# Mutating a nanobody against a putative gamma-glutamylcyclotransferase

The binder covers a patch of helices, loops and strand residues on a putative gamma-glutamylcyclotransferase from Diversispora. Aromatic and aliphatic side chains lie among acidic ones here, and the starting nanobody meets them mainly through its CDR2 and CDR3 loops.

Target sequence, possibly one domain of the protein: MDEITCFFYGTLMCREILLHVLESNNNNKNITGIPAVLKGYKRRKVHGEPYPAIIKEENSETHGIVVKGLTPEDMLRLDFFEGDQYAKIEVQVFITNKKDYKDDNDYKHGNIILAQTYVWIDSVKFLEDREWDHKDFEENIKDRLLLSEDPEEVADFFG

Starting nanobody: QVQLQESGGGTVQPGGSLKLSCSAAPEIFVSGHNMGWFRQAPGQEREFVAGIHWFFRSTYYADSVKGRFTISRDNAMNAVYLQMNSVKAEDTAVYYCAARRGKFPLTSTERASYWGQGTQVTVSS

The predicted pose of the binder on its target:
């Protein structure tokens, strides 16, 4: 299985951050996110951090993007970036992309994608009850995380 | 077995400069861990000073040290540094190096996976 599909719902929805994580070993030159929803999980802001987490919660849903065509090396980089506060699991996500909206039912239920996603496994006491503000992150936070254009950072990823 | 070891502490005059170093054991790659400096004055809780993201190398500072302190790292030496300029009496503390894997810089004590043993900085006339 040479190609992997992920669902991203947090900081990796930002193309700049995703490309930085994948840069040195990215065999997929055209990274495109497809809008999707994950049912049964709720997104929470992580206390004191600029990123969110999801936890299982009935009757909740989390909107994000599906990214296809990731390699095993890409996944190694993503796993390392996500760290030990998250576990990677396989989930079903529902495509919400408008190209199927020519039908009056918006999109077919059969547009289900199996994807890997990162679910919070640290203490839930570190999660806030409020939703993570994606727009605030994009406009006010991400640039401070991407201050350096230092090539040494990419070269040292695998050590 | 020591996984993080600080050095460079000592006595410095107000307005002076001091550079702290943190050497990491081989299993703690400074290029693979978020690194941070924390400090603890007598009778106070340990507080965040500065941090650096392992992948993006972006840096973060507590408001009390912005513009005076600079965190940096040297991947070849597997070390992290804290350059302290224009020091003040309130900078007197034990300084700790800390590390953790993860998305963003280490900015809270609860998130650290590894701690150094600390180095004393005393600002006195």
């Amino acid at each position: 299985m040479d190609e992997i599909t992920c669902f991203f719902y947090g900081t990796l929805m930002c193309r700049e951050i995703l490309l930085h994580v994948l840069e040195s070993n990215n065999n997929n030159k055209n990274i495109t996110g497809i809008p999707a929803v994950l049912k049964g999980y709720k997104r929470r802001k992580v206390h004191g951090e600029p990123y969110p987490a999801i936890i299982k919660e009935e009757n909740s849903e989390t909107h994000g993007i599906v990214v296809k065509g990731l390699t095993p090396e890409d996944m190694l980089r993503l796993d390392f970036f996500e760290g030990d506060q998250y576990a990677k699991i396989e989930v079903q996500v529902f495509i919400t992309n408008k190209k199927d909206y020519k039908d009056d039912n918006d999109y077919k239920h059969g547009n289900i994608i199996l994807a890997q996603t990162y679910v919070w496994i640290d203490s839930v006491k570190f999660l806030e009850d409020r939703e993570w503000d994606h727009k605030d992150f994009e406009e006010n936070i991400k640039d401070r995380l991407l201050l350096s254009e230092d090539p040494e950072e990419v070269a040292d990823f695998f050590g | 077995q020591v996984q993080l070891q600080e050095s460079g502490g000592g006595t410095v005059q107000p307005g002076g400069s001091l550079k702290l170093s943190c050497s990491a054991a081989p299993e703690i790659f400074v290029s693979g861990h978020n690194m941070g400096w924390f400090r603890q004055a007598p009778g106070q809780e340990r507080e965040f000073v500065a941090g650096i993201h392992w992948f993006f190398r972006s840096t973060y500072y507590a408001d009390s040290v912005k513009g005076r302190f600079t965190i940096s790292r040297d991947n070849a030496m597997n070390a992290v540094y804290l350059q302290m300029n224009s020091v003040k009496a309130e900078d007197t503390a034990v300084y700790y190096c800390a590390a953790r894997r993860g998305k963003f810089p280490l900015t809270s004590t609860e998130r650290a996976s590894y701690w150094g043993q600390g180095t004393q900085v005393t600002v006195s006339s």

All structures and binding outcomes described here come from computational prediction, not measurement. Residues are numbered sequentially along each chain, without an antibody numbering scheme. Every mutation is in the binder, and each variant is built from and compared with the incumbent, the best design so far.

## 1. F104D

F104D leaves predicted binding about the same, so the starting design remains the incumbent. In CDR3, F104 rests against target T11, P50, Y51 and L145. Aspartate replaces the ring with a short, charged group, and the variant cannot be placed reliably. The unchanged outcome suggests that phenylalanine contributes little here despite its contacts.

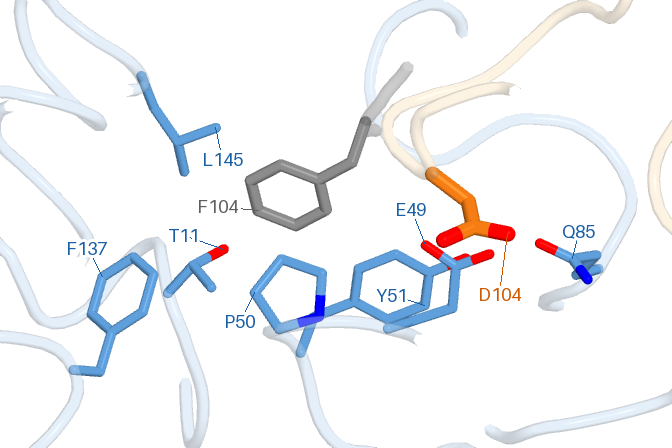
F104D is overlaid on the earlier pose near target T11, P50, Y51 and L145, with the old side chain gray, the new one orange and target residues blue. The close-ups each come from a single predicted structure, whose polar contacts are dashed; only those that persist from model to model count as bonds in the text.

## 2. F104H

F104H is expected to enhance affinity and is carried forward. Histidine keeps the contact with target Y51 but exchanges T11, P50 and L145 for V46, E49, Q85, Y86 and W120, forming hydrogen bonds to E49 and Y86. A compact polar ring probably suits this site because it can both pack and hydrogen-bond, a combination that neither phenylalanine nor aspartate offers as well. Elsewhere, binder F56 gains contact with target Y51, while binder F55 loses target F157.

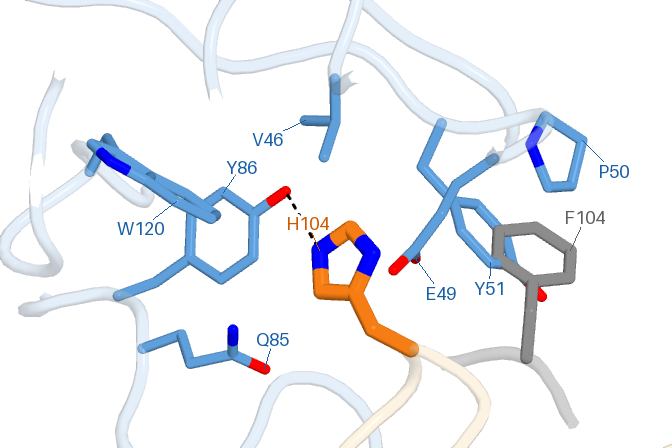
F104H is shown among target V46, E49, Y51, Q85, Y86 and W120.

## 3. F55N

With F55N, the modelled interface deteriorates sharply, and the incumbent stands. F55 in CDR2 lies against target H20, V21, F81 and V154, a largely nonpolar group. No dependable pose emerges for the variant, but a small polar amide would plausibly cover this surface poorly.

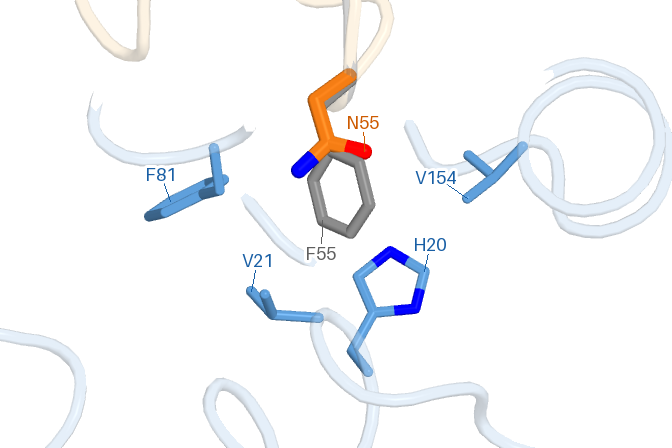
F55N is superimposed on the earlier pose beside target H20, V21, F81 and V154.

## 4. H104Y

The H104Y variant is predicted to bind more weakly, so histidine stays. H104 sits among target V46, Y51 and W120 while hydrogen-bonding to E49 and Y86; where tyrosine would settle is uncertain. Tyrosine is also a polar aromatic, but it is longer and may hold its hydroxyl too far out to reproduce those bonds.

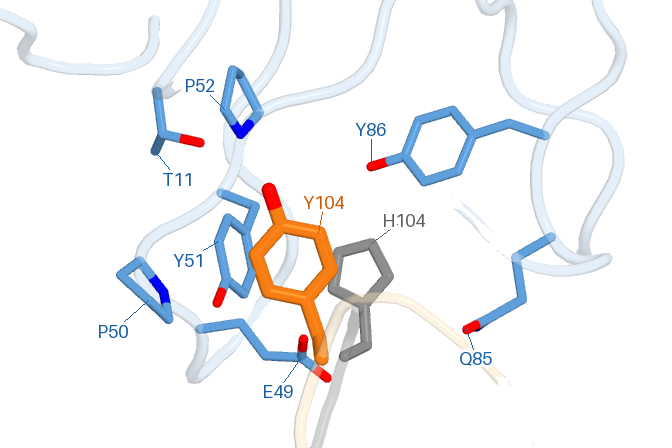
H104Y is laid onto the earlier pose near target E49, Y51, Q85 and Y86.

## 5. R57N

R57N is computed to be roughly neutral and is not kept. R57 in CDR2 touches target S148 and D150 and forms a salt bridge with E153, whereas asparagine finds no consistent partner. The pose shifts, and binder R73 also loses its bridge to target E153. Meanwhile, binder S58 reaches target V154, and binder Y60 reaches target A155 and F158. Either this packing compensates, or the salt bridges contribute little.

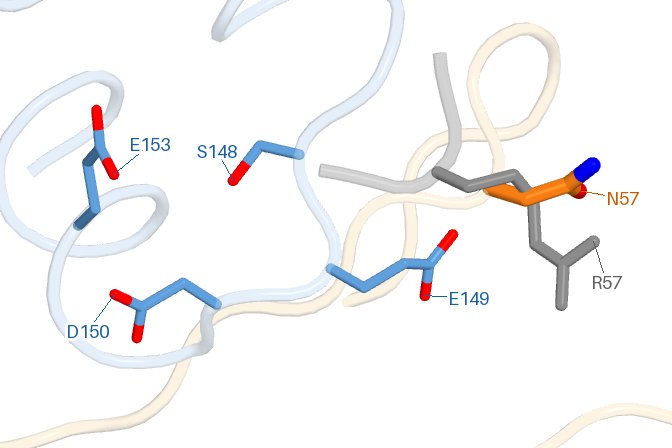
R57N appears with target S148, E149, D150 and E153.

## 6. F56L

F56L is strongly disfavored by the calculation and is discarded. F56 in CDR2 contacts target I17, Y51, F81 and L145, with a backbone hydrogen bond to S148. The leucine variant has no trustworthy placement. Since leucine is also hydrophobic, the result suggests that the size and flat shape of the ring matter.

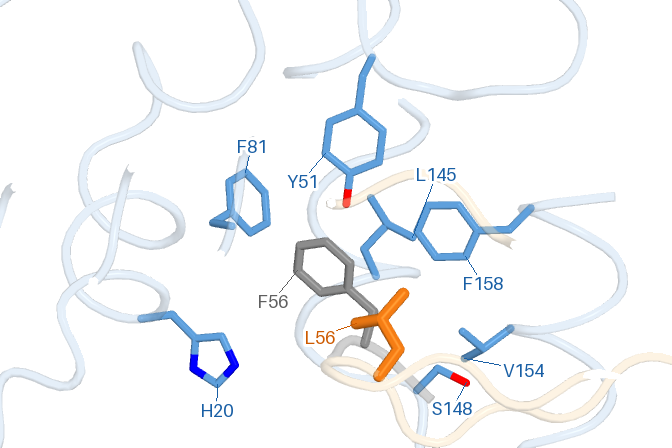
F56L is shown near target H20, Y51, F81, L145 and S148.

## 7. G102Y

G102Y is expected to reduce affinity greatly, leaving the incumbent in place. G102 in CDR3 only grazes target F80, F81, E82 and G83, and the contacts of tyrosine cannot be assigned with confidence. Light contact need not mean spare room: glycine may allow a close approach, or a backbone turn that other residues resist.

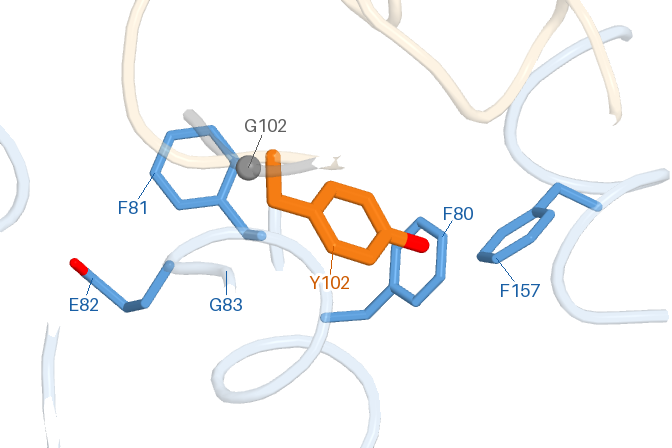
G102Y is overlaid on the earlier pose beside target F80, F81, E82 and G83.

## 8. F55L

F55L is computed to be highly unfavorable, and phenylalanine is retained. The mutation removes the ring that meets target H20, V21, F81 and V154, and no reliable arrangement takes its place. With both leucine and asparagine faring badly, position 55 appears to need a broad aromatic surface as well as nonpolar character.

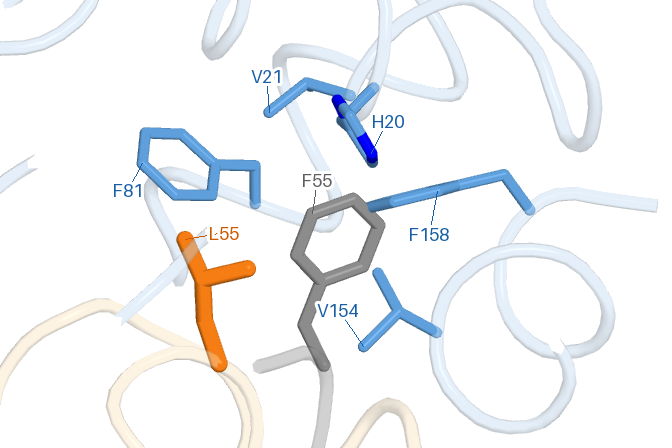
F55L is drawn with target H20, V21, F81, V154 and F158.

## 9. R111L

With R111L, the binder is predicted to bind far more weakly, so the incumbent is unchanged. R111 in CDR3 forms a salt bridge with target E49 and leans against F126. Leucine cannot keep the bridge, and its branched hydrocarbon may fit this partly polar site poorly. The variant's pose is too uncertain to separate these explanations.

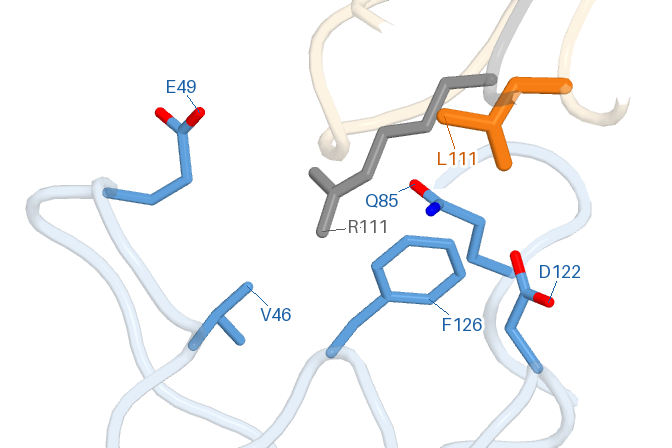
R111L is shown near target V46, E49, D122 and F126.

## 10. S58T

S58T leaves the modelled interface about as favorable as before and is not adopted. S58 in CDR2 has a backbone hydrogen bond to target S148, while threonine, with its extra methyl group, contacts target L145 instead. Binder H104 also loses its packing against target Q85 and W120, so small gains and losses may cancel.

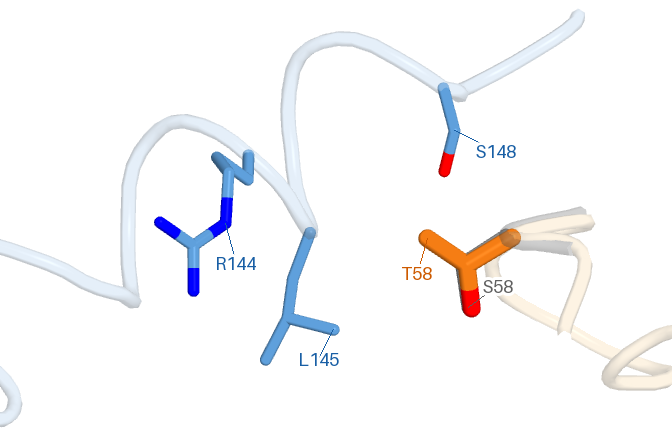
S58T appears beside target R144, L145 and S148.

## 11. G102R

The calculation heavily disfavors G102R, and glycine remains. Glycine skims the target from F80 to G83, while the arginine variant yields no credible pose, even with acidic target E82 nearby. Two chemically different large residues now fare badly here, which points to a limit on space or backbone shape.

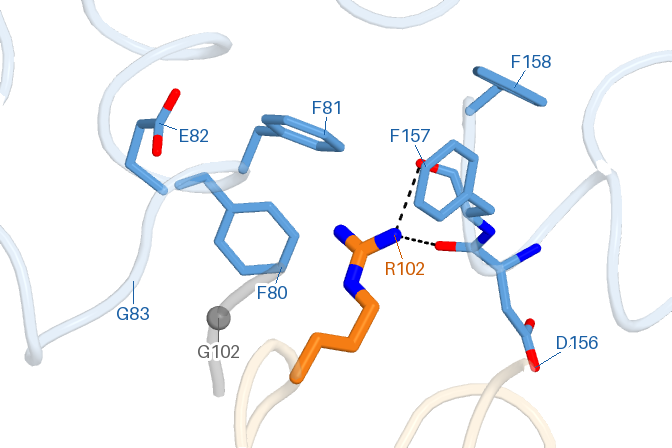
G102R is drawn near target F80, F81, E82, G83 and F157.

## 12. P105F

With P105F, the modelled interface improves greatly, and this variant becomes the incumbent, retaining F104H. P105 in CDR3 touches only target E49. Phenylalanine keeps that contact, adds a backbone hydrogen bond to E49, and reaches target P50, Y51, L145, F157 and F158. The ring probably fills a hydrophobic pocket that proline cannot reach, and replacing proline also frees a backbone NH.

The pose shifts as well. Binder H104 gains a hydrogen bond to target Q85, and binder R111 gains one to the backbone of target H47. Binder F56 leaves target Y51, and binder R57 and R73 lose their salt bridges to target E153, again suggesting that those bridges are dispensable.

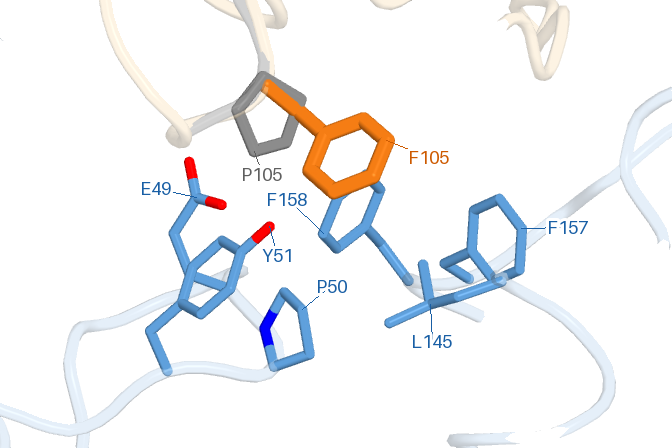
P105F is shown among target E49, P50, Y51, L145, F157 and F158.

## 13. R111T

R111T is favored by the calculation and joins F104H and P105F in the incumbent. The arginine's bonds to target H47 and E49 disappear, and threonine rests against target F126. Binder R100 takes over the salt bridge to target E49, leaving D84 and Q85, while binder H104 loses its hydrogen bond to target Q85.

A small polar side chain may permit this exchange of partners. However, R111L is tested before the pose shift that accompanies P105F, so the contrast between leucine and threonine could reflect context as well as chemistry.

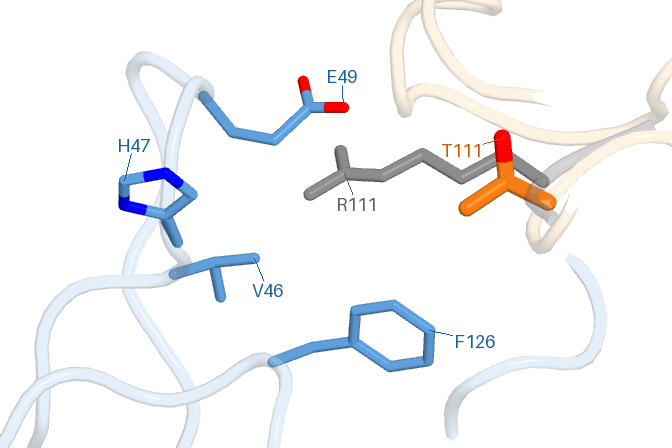
R111T appears with target V46, H47, E49 and F126.

## 14. R100P

R100P is expected to reduce affinity severely and is not carried forward. R100 in CDR3 now supplies the salt bridge to target E49. Proline removes the charge and constrains the backbone near the base of the loop. With no reliable pose for the variant, either effect could be responsible.

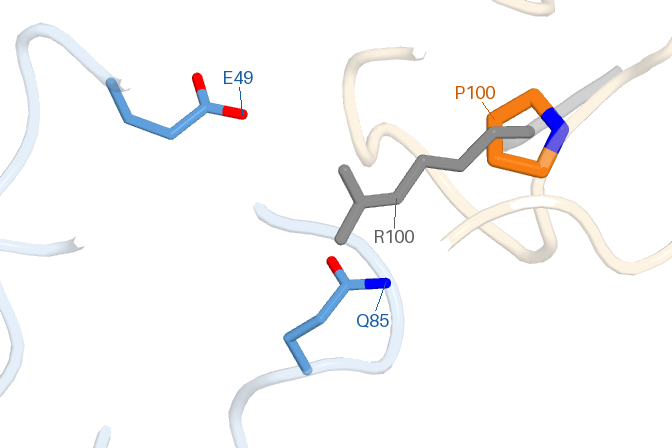
R100P is superimposed on the earlier pose near target E49 and Q85.

## 15. F105E

The F105E variant is predicted to bind much more weakly, so the incumbent holds. Glutamate preserves the backbone hydrogen bond to target E49 but loses the ring's packing against E49, P50, Y51, L145, F157 and F158. The pose shifts: binder R100 returns from target E49 to D84, and binder Y60 and K66 lose their packing against target F158 and D156, respectively. The backbone bond alone thus seems insufficient, and a negative charge probably suits this nonpolar pocket with an acidic rim poorly.

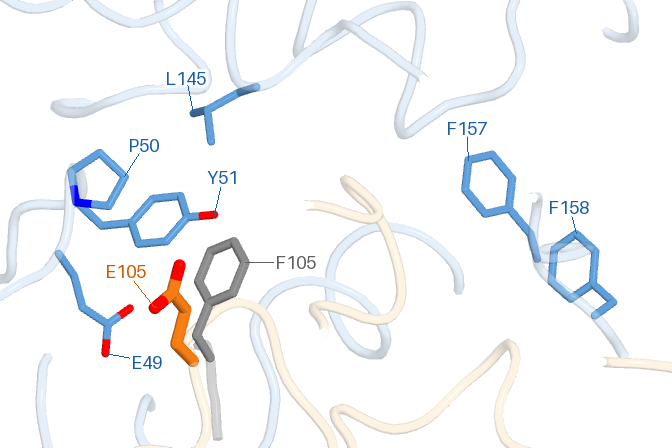
F105E is drawn among target E49, P50, Y51, L145, F157 and F158.

## What this target wants from a binder

The best design combines F104H+P105F+R111T and is predicted to bind far more tightly than the start, with a confidently modelled interface.

Final nanobody: QVQLQESGGGTVQPGGSLKLSCSAAPEIFVSGHNMGWFRQAPGQEREFVAGIHWFFRSTYYADSVKGRFTISRDNAMNAVYLQMNSVKAEDTAVYYCAARRGKHFLTSTETASYWGQGTQVTVSS

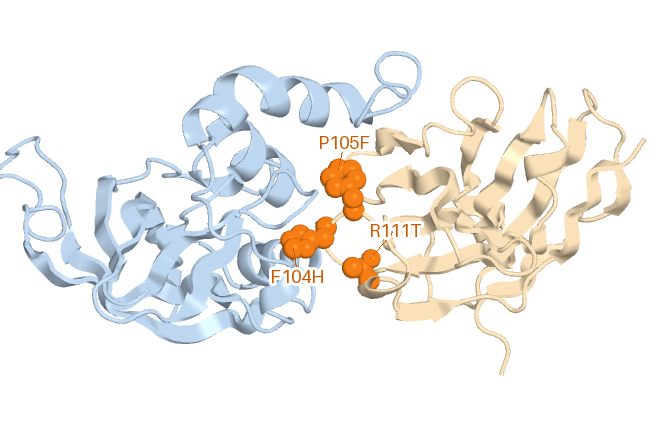
The whole final complex is shown with the target pale blue, the binder pale orange and the side chains of F104H+P105F+R111T as orange spheres.

In CDR3, the predictions favor neighboring rings with different roles. Binder position 104 prefers a compact polar ring that packs among target V46, E49, Y51 and W120 and hydrogen-bonds to Y86. Position 105 prefers a hydrophobic ring reaching target P50, Y51, L145, F157 and F158. In this setting, the favored arrangement pairs binder R100 with target E49 and places a small threonine at 111 against target F126.

In CDR2, the predictions favor phenylalanine at both 55 and 56, together covering target H20, V21, F81 and L145. Binder W54 also contacts target F80 and F81, and binder K103 forms a salt bridge with target E82, although no variant tests either. The same caution applies to the contacts from binder T59, Y60, Y61 and K66 to the target's tail, D156 to F158.

The calculations argue against shrinking the binder's rings at 55 and 56, adding bulk at G102, or placing proline at 100, tyrosine at 104 or glutamate at 105. Leucine at 111 is also disfavored in the one setting tested. Salt bridges to target E153 appear expendable, whereas well-fitted aromatic packing is what the predictions most consistently favor.